# A nanobody against a Rozella SCP domain

The target was an SCP domain-containing protein from *Rozella allomycis*, possibly a single domain of it. The site included a loop and strand running from Phe82 to Trp87, a helix bearing Asp74, Ile77 and Ala78, and patches around Lys120 and Ala147.

Target sequence: MYRCIFLLFSAFVFDYCSATMSSADANKLLALTNQHRASIGLNALQLDGKLTAAAEGHSIAQAQTKTMSHNGLDSRIANCGFPGIVWAENVGMSENKPINVAEMHKGWLNSPKHRANIEKAGLTHVGFGLAANGNFLYYTEFFGGVASGSKYSGTKPQGRPSNSQRSSSTGRRSLSDQLAINRFKR

Starting nanobody: QVQLVESGGGLVQAGGSLRLSCAASGFDISKHNFAWYRQAPGKEREWVAAILDAGGITRYADSVKGRFTISRDNAKNTVYLQMNSLKPEDTAVYYCNVAIDRGPRRTTNYWGQGTQVTVSA

In silico complex, binder last:
Amino acid sequence: MYRCIFLLFSAFVFDYCSATMSSADANKLLALTNQHRASIGLNALQLDGKLTAAAEGHSIAQAQTKTMSHNGLDSRIANCGFPGIVWAENVGMSENKPINVAEMHKGWLNSPKHRANIEKAGLTHVGFGLAANGNFLYYTEFFGGVASGSKYSGTKPQGRPSNSQRSSSTGRRSLSDQLAINRFKR
Amino acid sequence: QVQLVESGGGLVQAGGSLRLSCAASGFDISKHNFAWYRQAPGKEREWVAAILDAGGITRYADSVKGRFTISRDNAKNTVYLQMNSLKPEDTAVYYCNVAIDRGPRRTTNYWGQGTQVTVSA
Repeated sequence: MYRCIFLLFSAFVFDYCSATMSSADANKLLALTNQHRASIGLNALQLDGKLTAAAEGHSIAQAQTKTMSHNGLDSRIANCGFPGIVWAENVGMSENKPINVAEMHKGWLNSPKHRANIEKAGLTHVGFGLAANGNFLYYTEFFGGVASGSKYSGTKPQGRPSNSQRSSSTGRRSLSDQLAINRFKR
Repeated sequence: QVQLVESGGGLVQAGGSLRLSCAASGFDISKHNFAWYRQAPGKEREWVAAILDAGGITRYADSVKGRFTISRDNAKNTVYLQMNSLKPEDTAVYYCNVAIDRGPRRTTNYWGQGTQVTVSA
């Protein structure tokens, strides 16, 4: 059971539960992503703190509204501070399941549009986000690309303690087939 | 065949202005993201500015914010970098870059040959 936090917004109170992706889960998801990319001849990606902050914020927004979407993508790109011109985003949701980044990654790879984002050439960095509301988990992966040979070391995401307390439940799985970053694909 | 050709570089005194052009051929610029990079002697190439397809979003490195403006003219198939209040630290070869996404695993970065900008004290 994830803790519910009342988020005060001026004239409104929002009730949400959240879980931040642990550093262990983020590194596992990165390793799976890079294993797949290497298998098809693509460069490894690095975690980036700016992309991570944007992905975390988006997962929280999805948890608050209980809706998977790419809403606000223009603002994430504009405001996250990551340089470059290549972008992609995948979102996912699970219901009545513990946190499982390997399962989410497999689900993205089994979806042609999500797989295309993971396989996008020109990417160099990624950030991951996770938030919970009740029995729903909202995952975000937010990719960015900086041209090869350029000076950008980025900022590493600040690690978080594992928060692997899980609800014990049975239920339905769902994996969103959300189209990521269509406005930048041609 | 995709090509990018930069022009407009030259020698300018500190405080002066230059406008760089990146003429594109072989594709329609209106649907692609562009960046300017620069490389000073003995240094790694660094990002300067980007213009994104979506809504004409523009982004700048901190070192050039407020001084440089990236823009595009779709009718001329050309991207520009207006550089104002130039400093000796802006001396570099400037490169135009486009990423063209043709589908899964098919994003290609293209570069121009570069144009030299030299800012004298």

Residues are numbered sequentially along each chain, not by an antibody scheme. All structures and binding changes were computed, and none was measured in the laboratory. Each mutant was a version of the binder, built from and compared with the incumbent, the best design up to that point.

## The binder's loops around the target's Ile85

Changing CDR2 leucine 52 to valine brought a predicted loss of affinity. Leu52 had rested against the target's Ile85, and the mutant could not be placed reliably. The shorter valine may have failed to reach that hydrophobic surface.

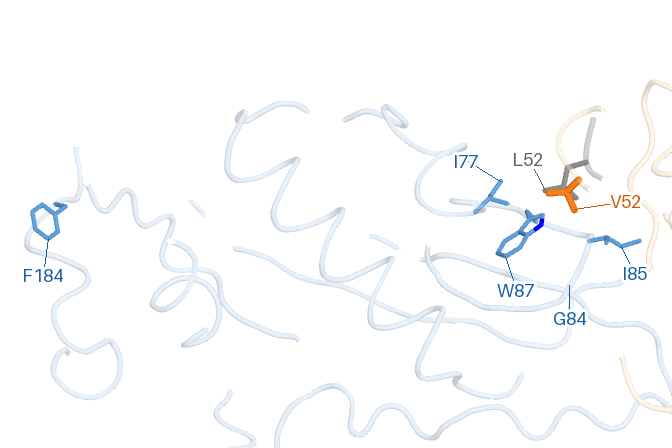
Leucine 52 to valine near the target's Ile85 and Trp87, with the old side chain gray, the new one orange and target residues blue. Each close-up shows one of several predicted models, with close polar atoms joined by dashes; the text follows the consensus of the predictions, so the two can differ.

The expected effect of phenylalanine 34 to arginine, alanine 50 to threonine and isoleucine 57 to leucine was detrimental. Phe34 in CDR1 and Ala50 in CDR2 had grazed the target's Ile85, while CDR2's Ile57 lay against its Asp74 and Ala78. No dependable complex emerged; a charge replacing a probably inward-facing ring was one plausible cause.

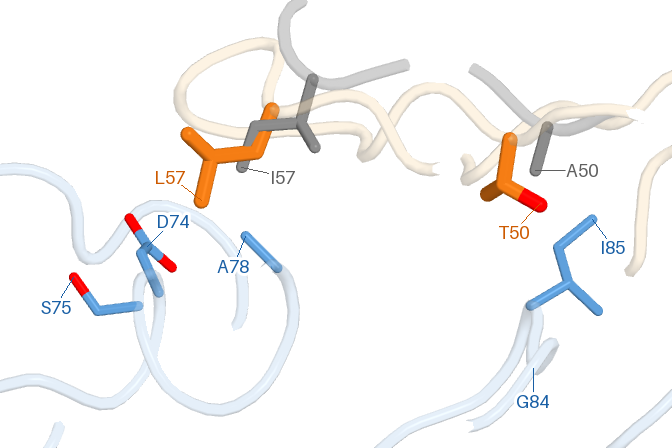
Isoleucine 57 to leucine and alanine 50 to threonine, with the target's Asp74, Ala78 and Ile85.

Alanine 35 to isoleucine, isoleucine 57 to leucine and arginine 105 to lysine together reduced predicted binding. CDR1's Ala35 had met the target's Ile85, and CDR3's Arg105 its Glu119. The binding mode became uncertain, and crowding at position 35 remained only a guess.

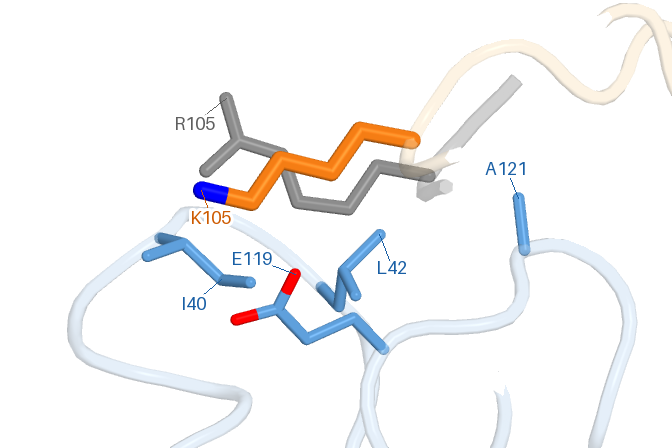
Arginine 105 to lysine, laid onto the earlier pose near the target's Ile40 and Glu119.

Carrying asparagine 33 to aspartate, arginine 59 to lysine and arginine 105 to tyrosine, the binder formed a weaker modelled interaction. CDR1's Asn33 and CDR2's Arg59 had hydrogen-bonded to the target's backbone at Ile85 and Phe82, respectively. Aspartate lacks the amide donor and lysine the guanidinium group, which might explain why no clear arrangement was found.

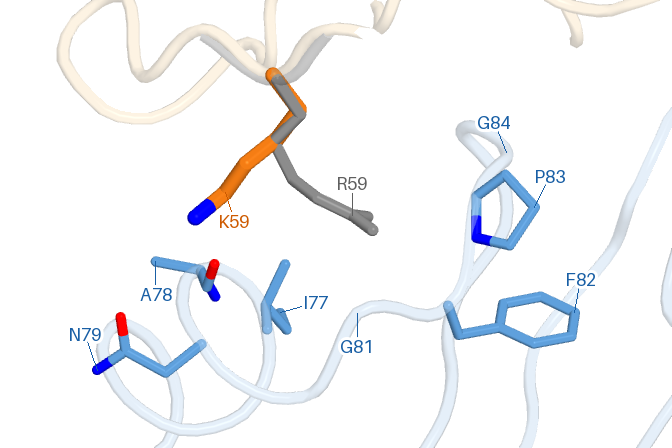
Arginine 59 to lysine, superimposed on the earlier pose beside the target's Gly81 and Phe82.

With asparagine 33 to alanine, phenylalanine 34 to isoleucine and isoleucine 57 to glycine, predicted affinity fell. The edits removed both the amide that bonded to the target's Ile85 and the side chain that met its helix. Either loss could have left the complex unresolved.

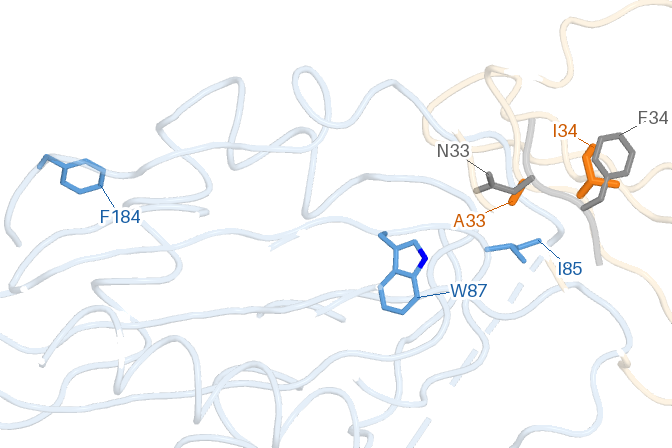
Asparagine 33 to alanine and phenylalanine 34 to isoleucine, near the target's Ile85 and Trp87.

## CDR3 and its neighbours

The computed effect of asparagine 97 to isoleucine, aspartate 101 to glutamate and proline 104 to aspartate, all in CDR3, was unfavourable. Asn97 had brushed the target's Ile85, Asp101 formed a salt bridge with its Lys120, and Pro104 touched its Ala116. The mutant's position was indeterminate, perhaps because losing proline loosened the loop.

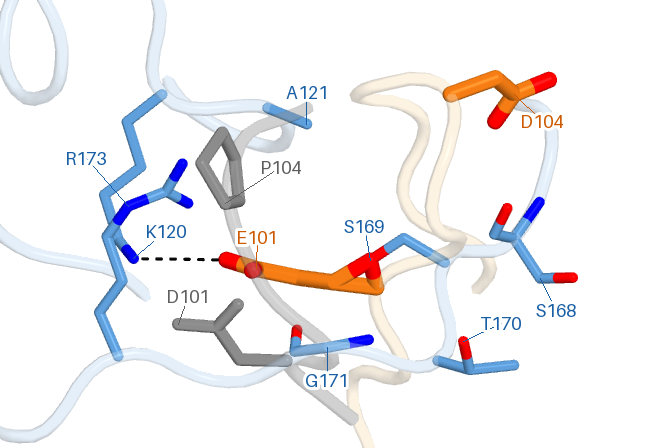
Aspartate 101 to glutamate and proline 104 to aspartate, with the target's Lys120 and Ala121.

Leucine 52 to glutamate, arginine 59 to leucine and threonine 107 to lysine lowered expected binding. No trustworthy pose resulted. The edits could have put an acid against the target's hydrophobic Ile85, removed the bond to its Phe82, and brought like charge toward its Lys120, which CDR3's Thr107 had skimmed.

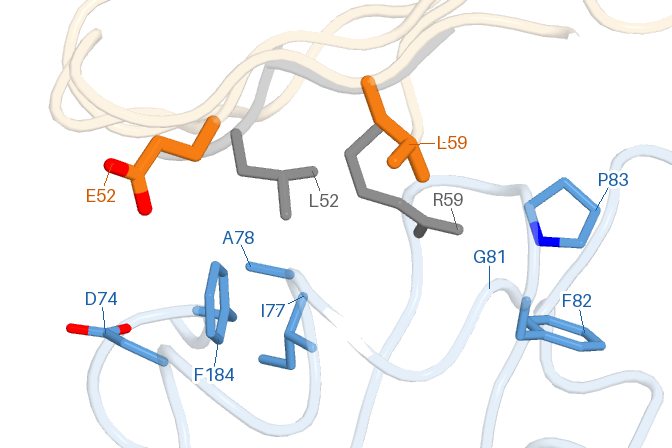
Arginine 59 to leucine and leucine 52 to glutamate, overlaid on the earlier pose near the target's Asp74, Ile77 and Phe82.

Bearing asparagine 33 to tyrosine, aspartate 101 to glutamate and arginine 106 to glycine, the binder was predicted to hold more weakly than the incumbent. CDR3's Arg106 had made no steady contact, and glutamate preserved the charge at 101. The displaced Asn33 bond was thus a suspect, though the uncertain complex could not confirm this.

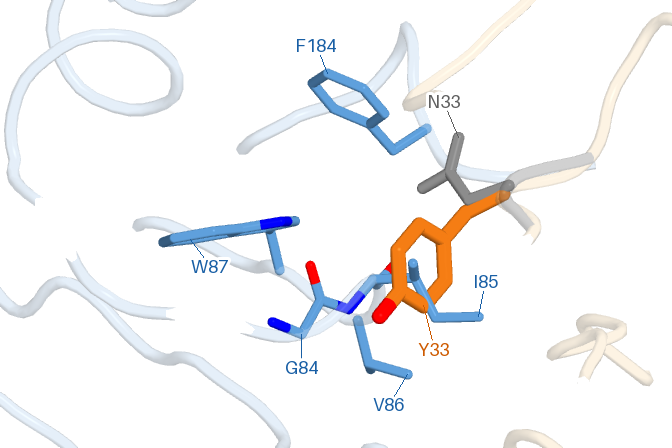
Asparagine 33 to tyrosine, set onto the earlier pose beside the target's Ile85 and Trp87.

## CDR2 and the target's helix

Isoleucine 57 to valine, arginine 59 to histidine and threonine 107 to serine gave a large predicted gain in affinity. Arg59 had reached the target's Gly81 and Phe82. His59 instead nestled among its Ile77, Ala78, Pro83 and Trp87 and hydrogen-bonded to the Gly84 backbone. A compact ring that both packs and bonds seemed well suited to this mostly nonpolar recess, although no mutant isolated it.

Val57 kept contact with the target's Asp74 but not Ala78, and Ser107 touched only lightly. As the pose shifted, the binder's Trp47 gained the target's Gly84 and Leu52 its Trp87, while Tyr37 lost its hydrogen bond to Ala147 and Pro104 left Ala116. This mutant became the incumbent.

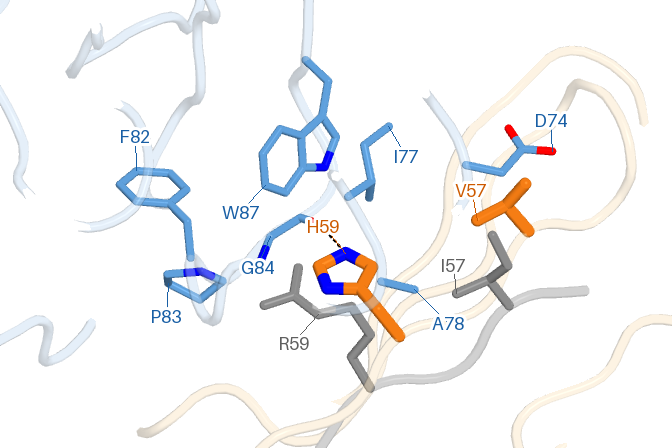
Arginine 59 to histidine and isoleucine 57 to valine, with the target's Asp74, Ile77, Pro83, Gly84 and Trp87.

The modelled effect of histidine 59 to asparagine, valine 98 to isoleucine and arginine 105 to isoleucine was strongly detrimental. CDR3's Val98 had only grazed the target's Ile85, and Arg105 had lain against its Ile40. No convincing complex formed. Asparagine can hydrogen-bond but probably could not fill the recess as the ring had.

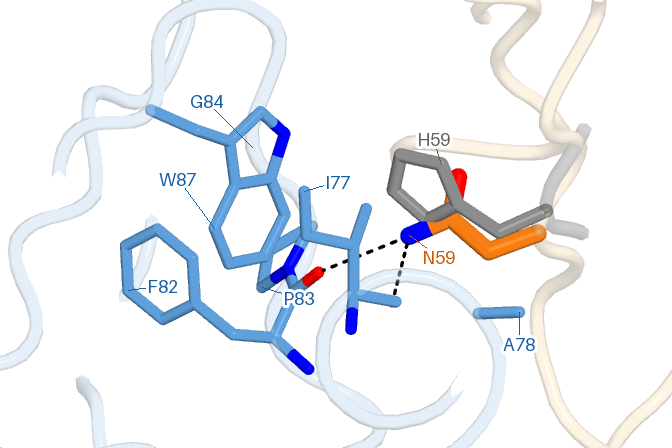
Histidine 59 to asparagine among the target's Ile77, Pro83, Gly84 and Trp87.

Alanine 54 to glutamate, histidine 59 to aspartate and asparagine 97 to tryptophan sharply reduced predicted binding. CDR2's Ala54 had lacked a steady partner, and Asn97 had brushed the target's Ile85 and Ala147. An acid in the recess or excess bulk at 97 might account for the undefined pose.

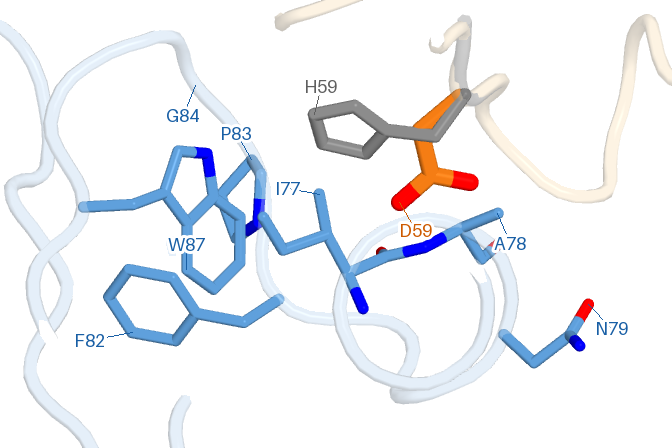
Histidine 59 to aspartate, laid onto the earlier pose near the target's Ile77, Pro83 and Trp87.

## The target's central strand and its flanks

Carrying lysine 31 to serine, histidine 32 to tyrosine and alanine 99 to valine, the binder formed a stronger predicted interaction. Previously without steady contacts, the two CDR1 positions now reached the target's Lys185, Tyr32 only faintly. In CDR3, Val99 added the target's Val86 to the Ile85 contact that alanine had made. Better hydrophobic filling and removal of a positive charge near Lys185 could both have helped. All three edits were carried forward.

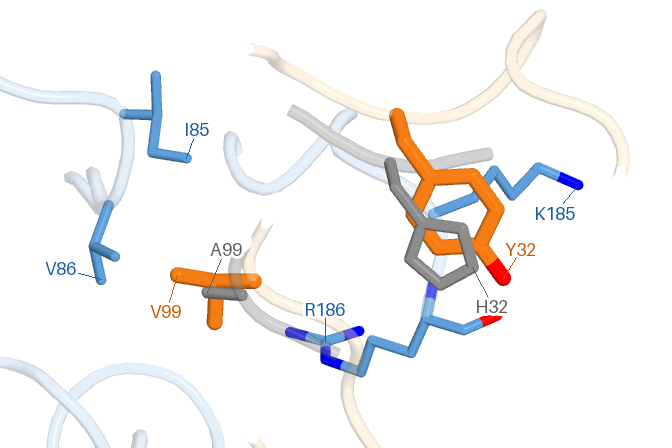
Alanine 99 to valine and histidine 32 to tyrosine, with the target's Ile85, Val86 and Lys185.

Leucine 52 to isoleucine, alanine 54 to glycine and aspartate 101 to glutamate left predicted affinity about level. Position 52 traded the target's Ile77 for Ile85 and Trp87, Gly54 lost a faint touch on its Asp74, and Glu101 retained the salt bridge. The binder's Val57 gained the target's Ile77, but its Asp53 approached the like-charged Asp74. These changes may have cancelled out, and the incumbent stayed.

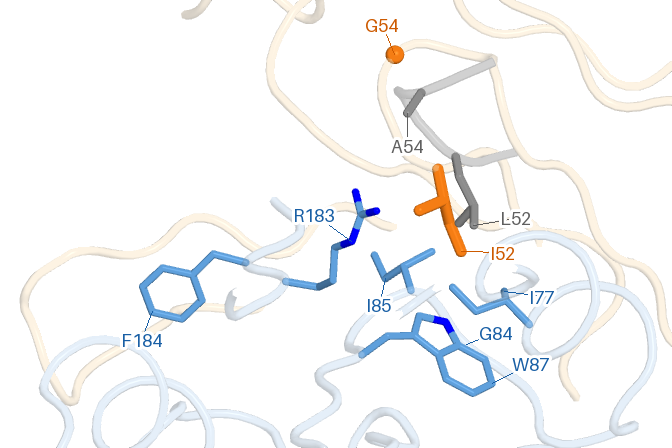
Leucine 52 to isoleucine and alanine 54 to glycine, near the target's Ile77, Ile85 and Trp87.

The expected effect of tyrosine 32 to phenylalanine, valine 99 to alanine and aspartate 101 to leucine was severely harmful. The edits removed the hydroxyl at 32, the bulk that reached the target's Val86, and the charge paired with its Lys120. With the complex poorly defined, their shares could not be separated.

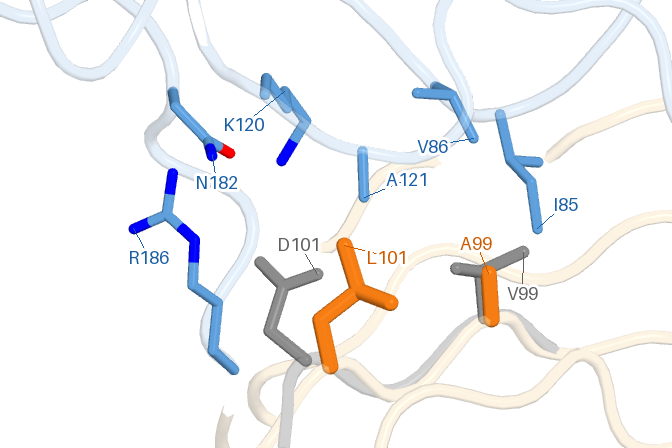
Aspartate 101 to leucine and valine 99 to alanine, overlaid on the earlier pose beside the target's Val86 and Lys120.

Aspartate 101 to tyrosine, on its own, improved predicted binding. The salt bridge gave way to a ring lying against the target's Lys120 and Ala121, with a hydrogen bond to the Ala121 backbone, and the binder's Arg105 gained contact with Glu119. Packing combined with a hydrogen bond, which leucine's side chain could not offer, apparently outweighed the charge pair. This mutant took over as incumbent.

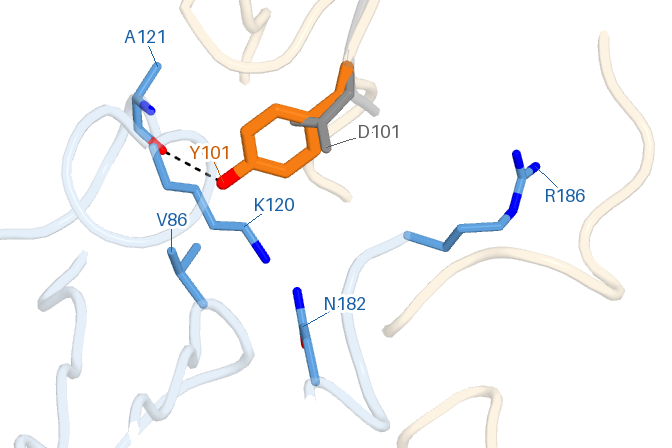
Aspartate 101 to tyrosine beside the target's Lys120 and Ala121.

With asparagine 33 to glycine, valine 57 to isoleucine and histidine 59 to arginine, the modelled interaction was far weaker. Two edits restored starting residues along the target's helix, while the other removed the amide at its Ile85. No reliable placement survived, consistent with a need for His59, Asn33 or both.

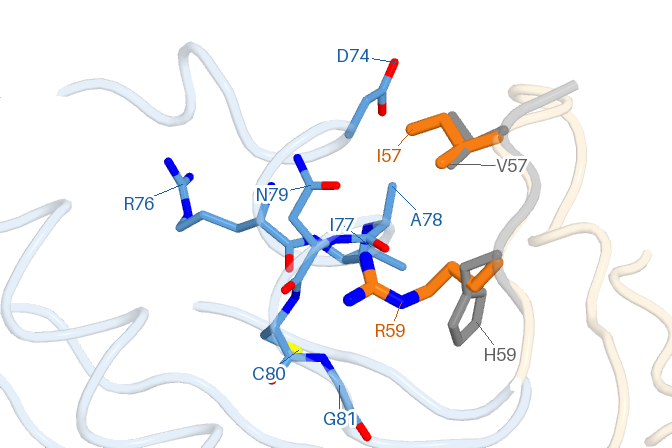
Histidine 59 to arginine and valine 57 to isoleucine, superimposed on the earlier pose near the target's Asp74, Ile77 and Ala78.

## What the target wants from a binder

The best design combined Ser31, Tyr32, Val57, His59, Val99, Tyr101 and Ser107. It was predicted to bind far better than the starting nanobody, through a confidently modelled interface.

Final sequence: QVQLVESGGGLVQAGGSLRLSCAASGFDISSYNFAWYRQAPGKEREWVAAILDAGGVTHYADSVKGRFTISRDNAKNTVYLQMNSLKPEDTAVYYCNVVIYRGPRRSTNYWGQGTQVTVSA

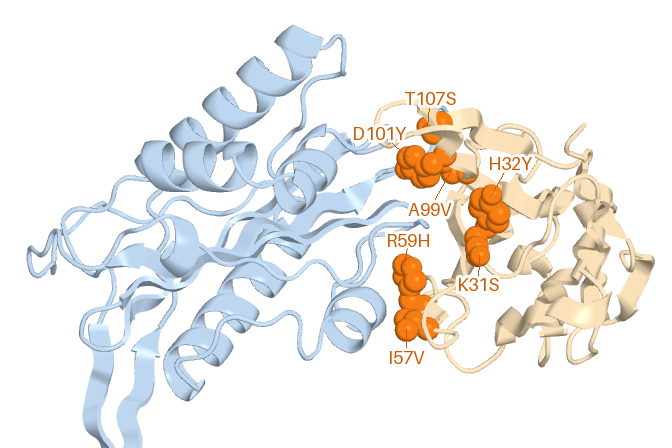
The whole final complex, with the target pale blue, the binder pale orange and side chains that differ from the start as orange spheres.

The predictions favored hydrophobic cover over the target's Ile85 and Val86, supplied by leucine or isoleucine at binder position 52 and valine at 99. They also favored side chains that pack while bonding to the target's backbone: Asn33 at Ile85, His59 at Gly84 and Tyr101 at Ala121. At the edges, the binder's Val57 met the target's Asp74, and Arg105 formed a salt bridge with Glu119. Framework residues Tyr37, Arg45, Trp47 and Trp111 supported the interface but were never varied.

The predictions argued against shortening Leu52 to valine and, less directly, against replacing Asn33 or His59 or putting acids against the nonpolar centre. Only the valine at 52 and the tyrosine at 101 were tested alone, so the other preferences remain inferences from combined edits.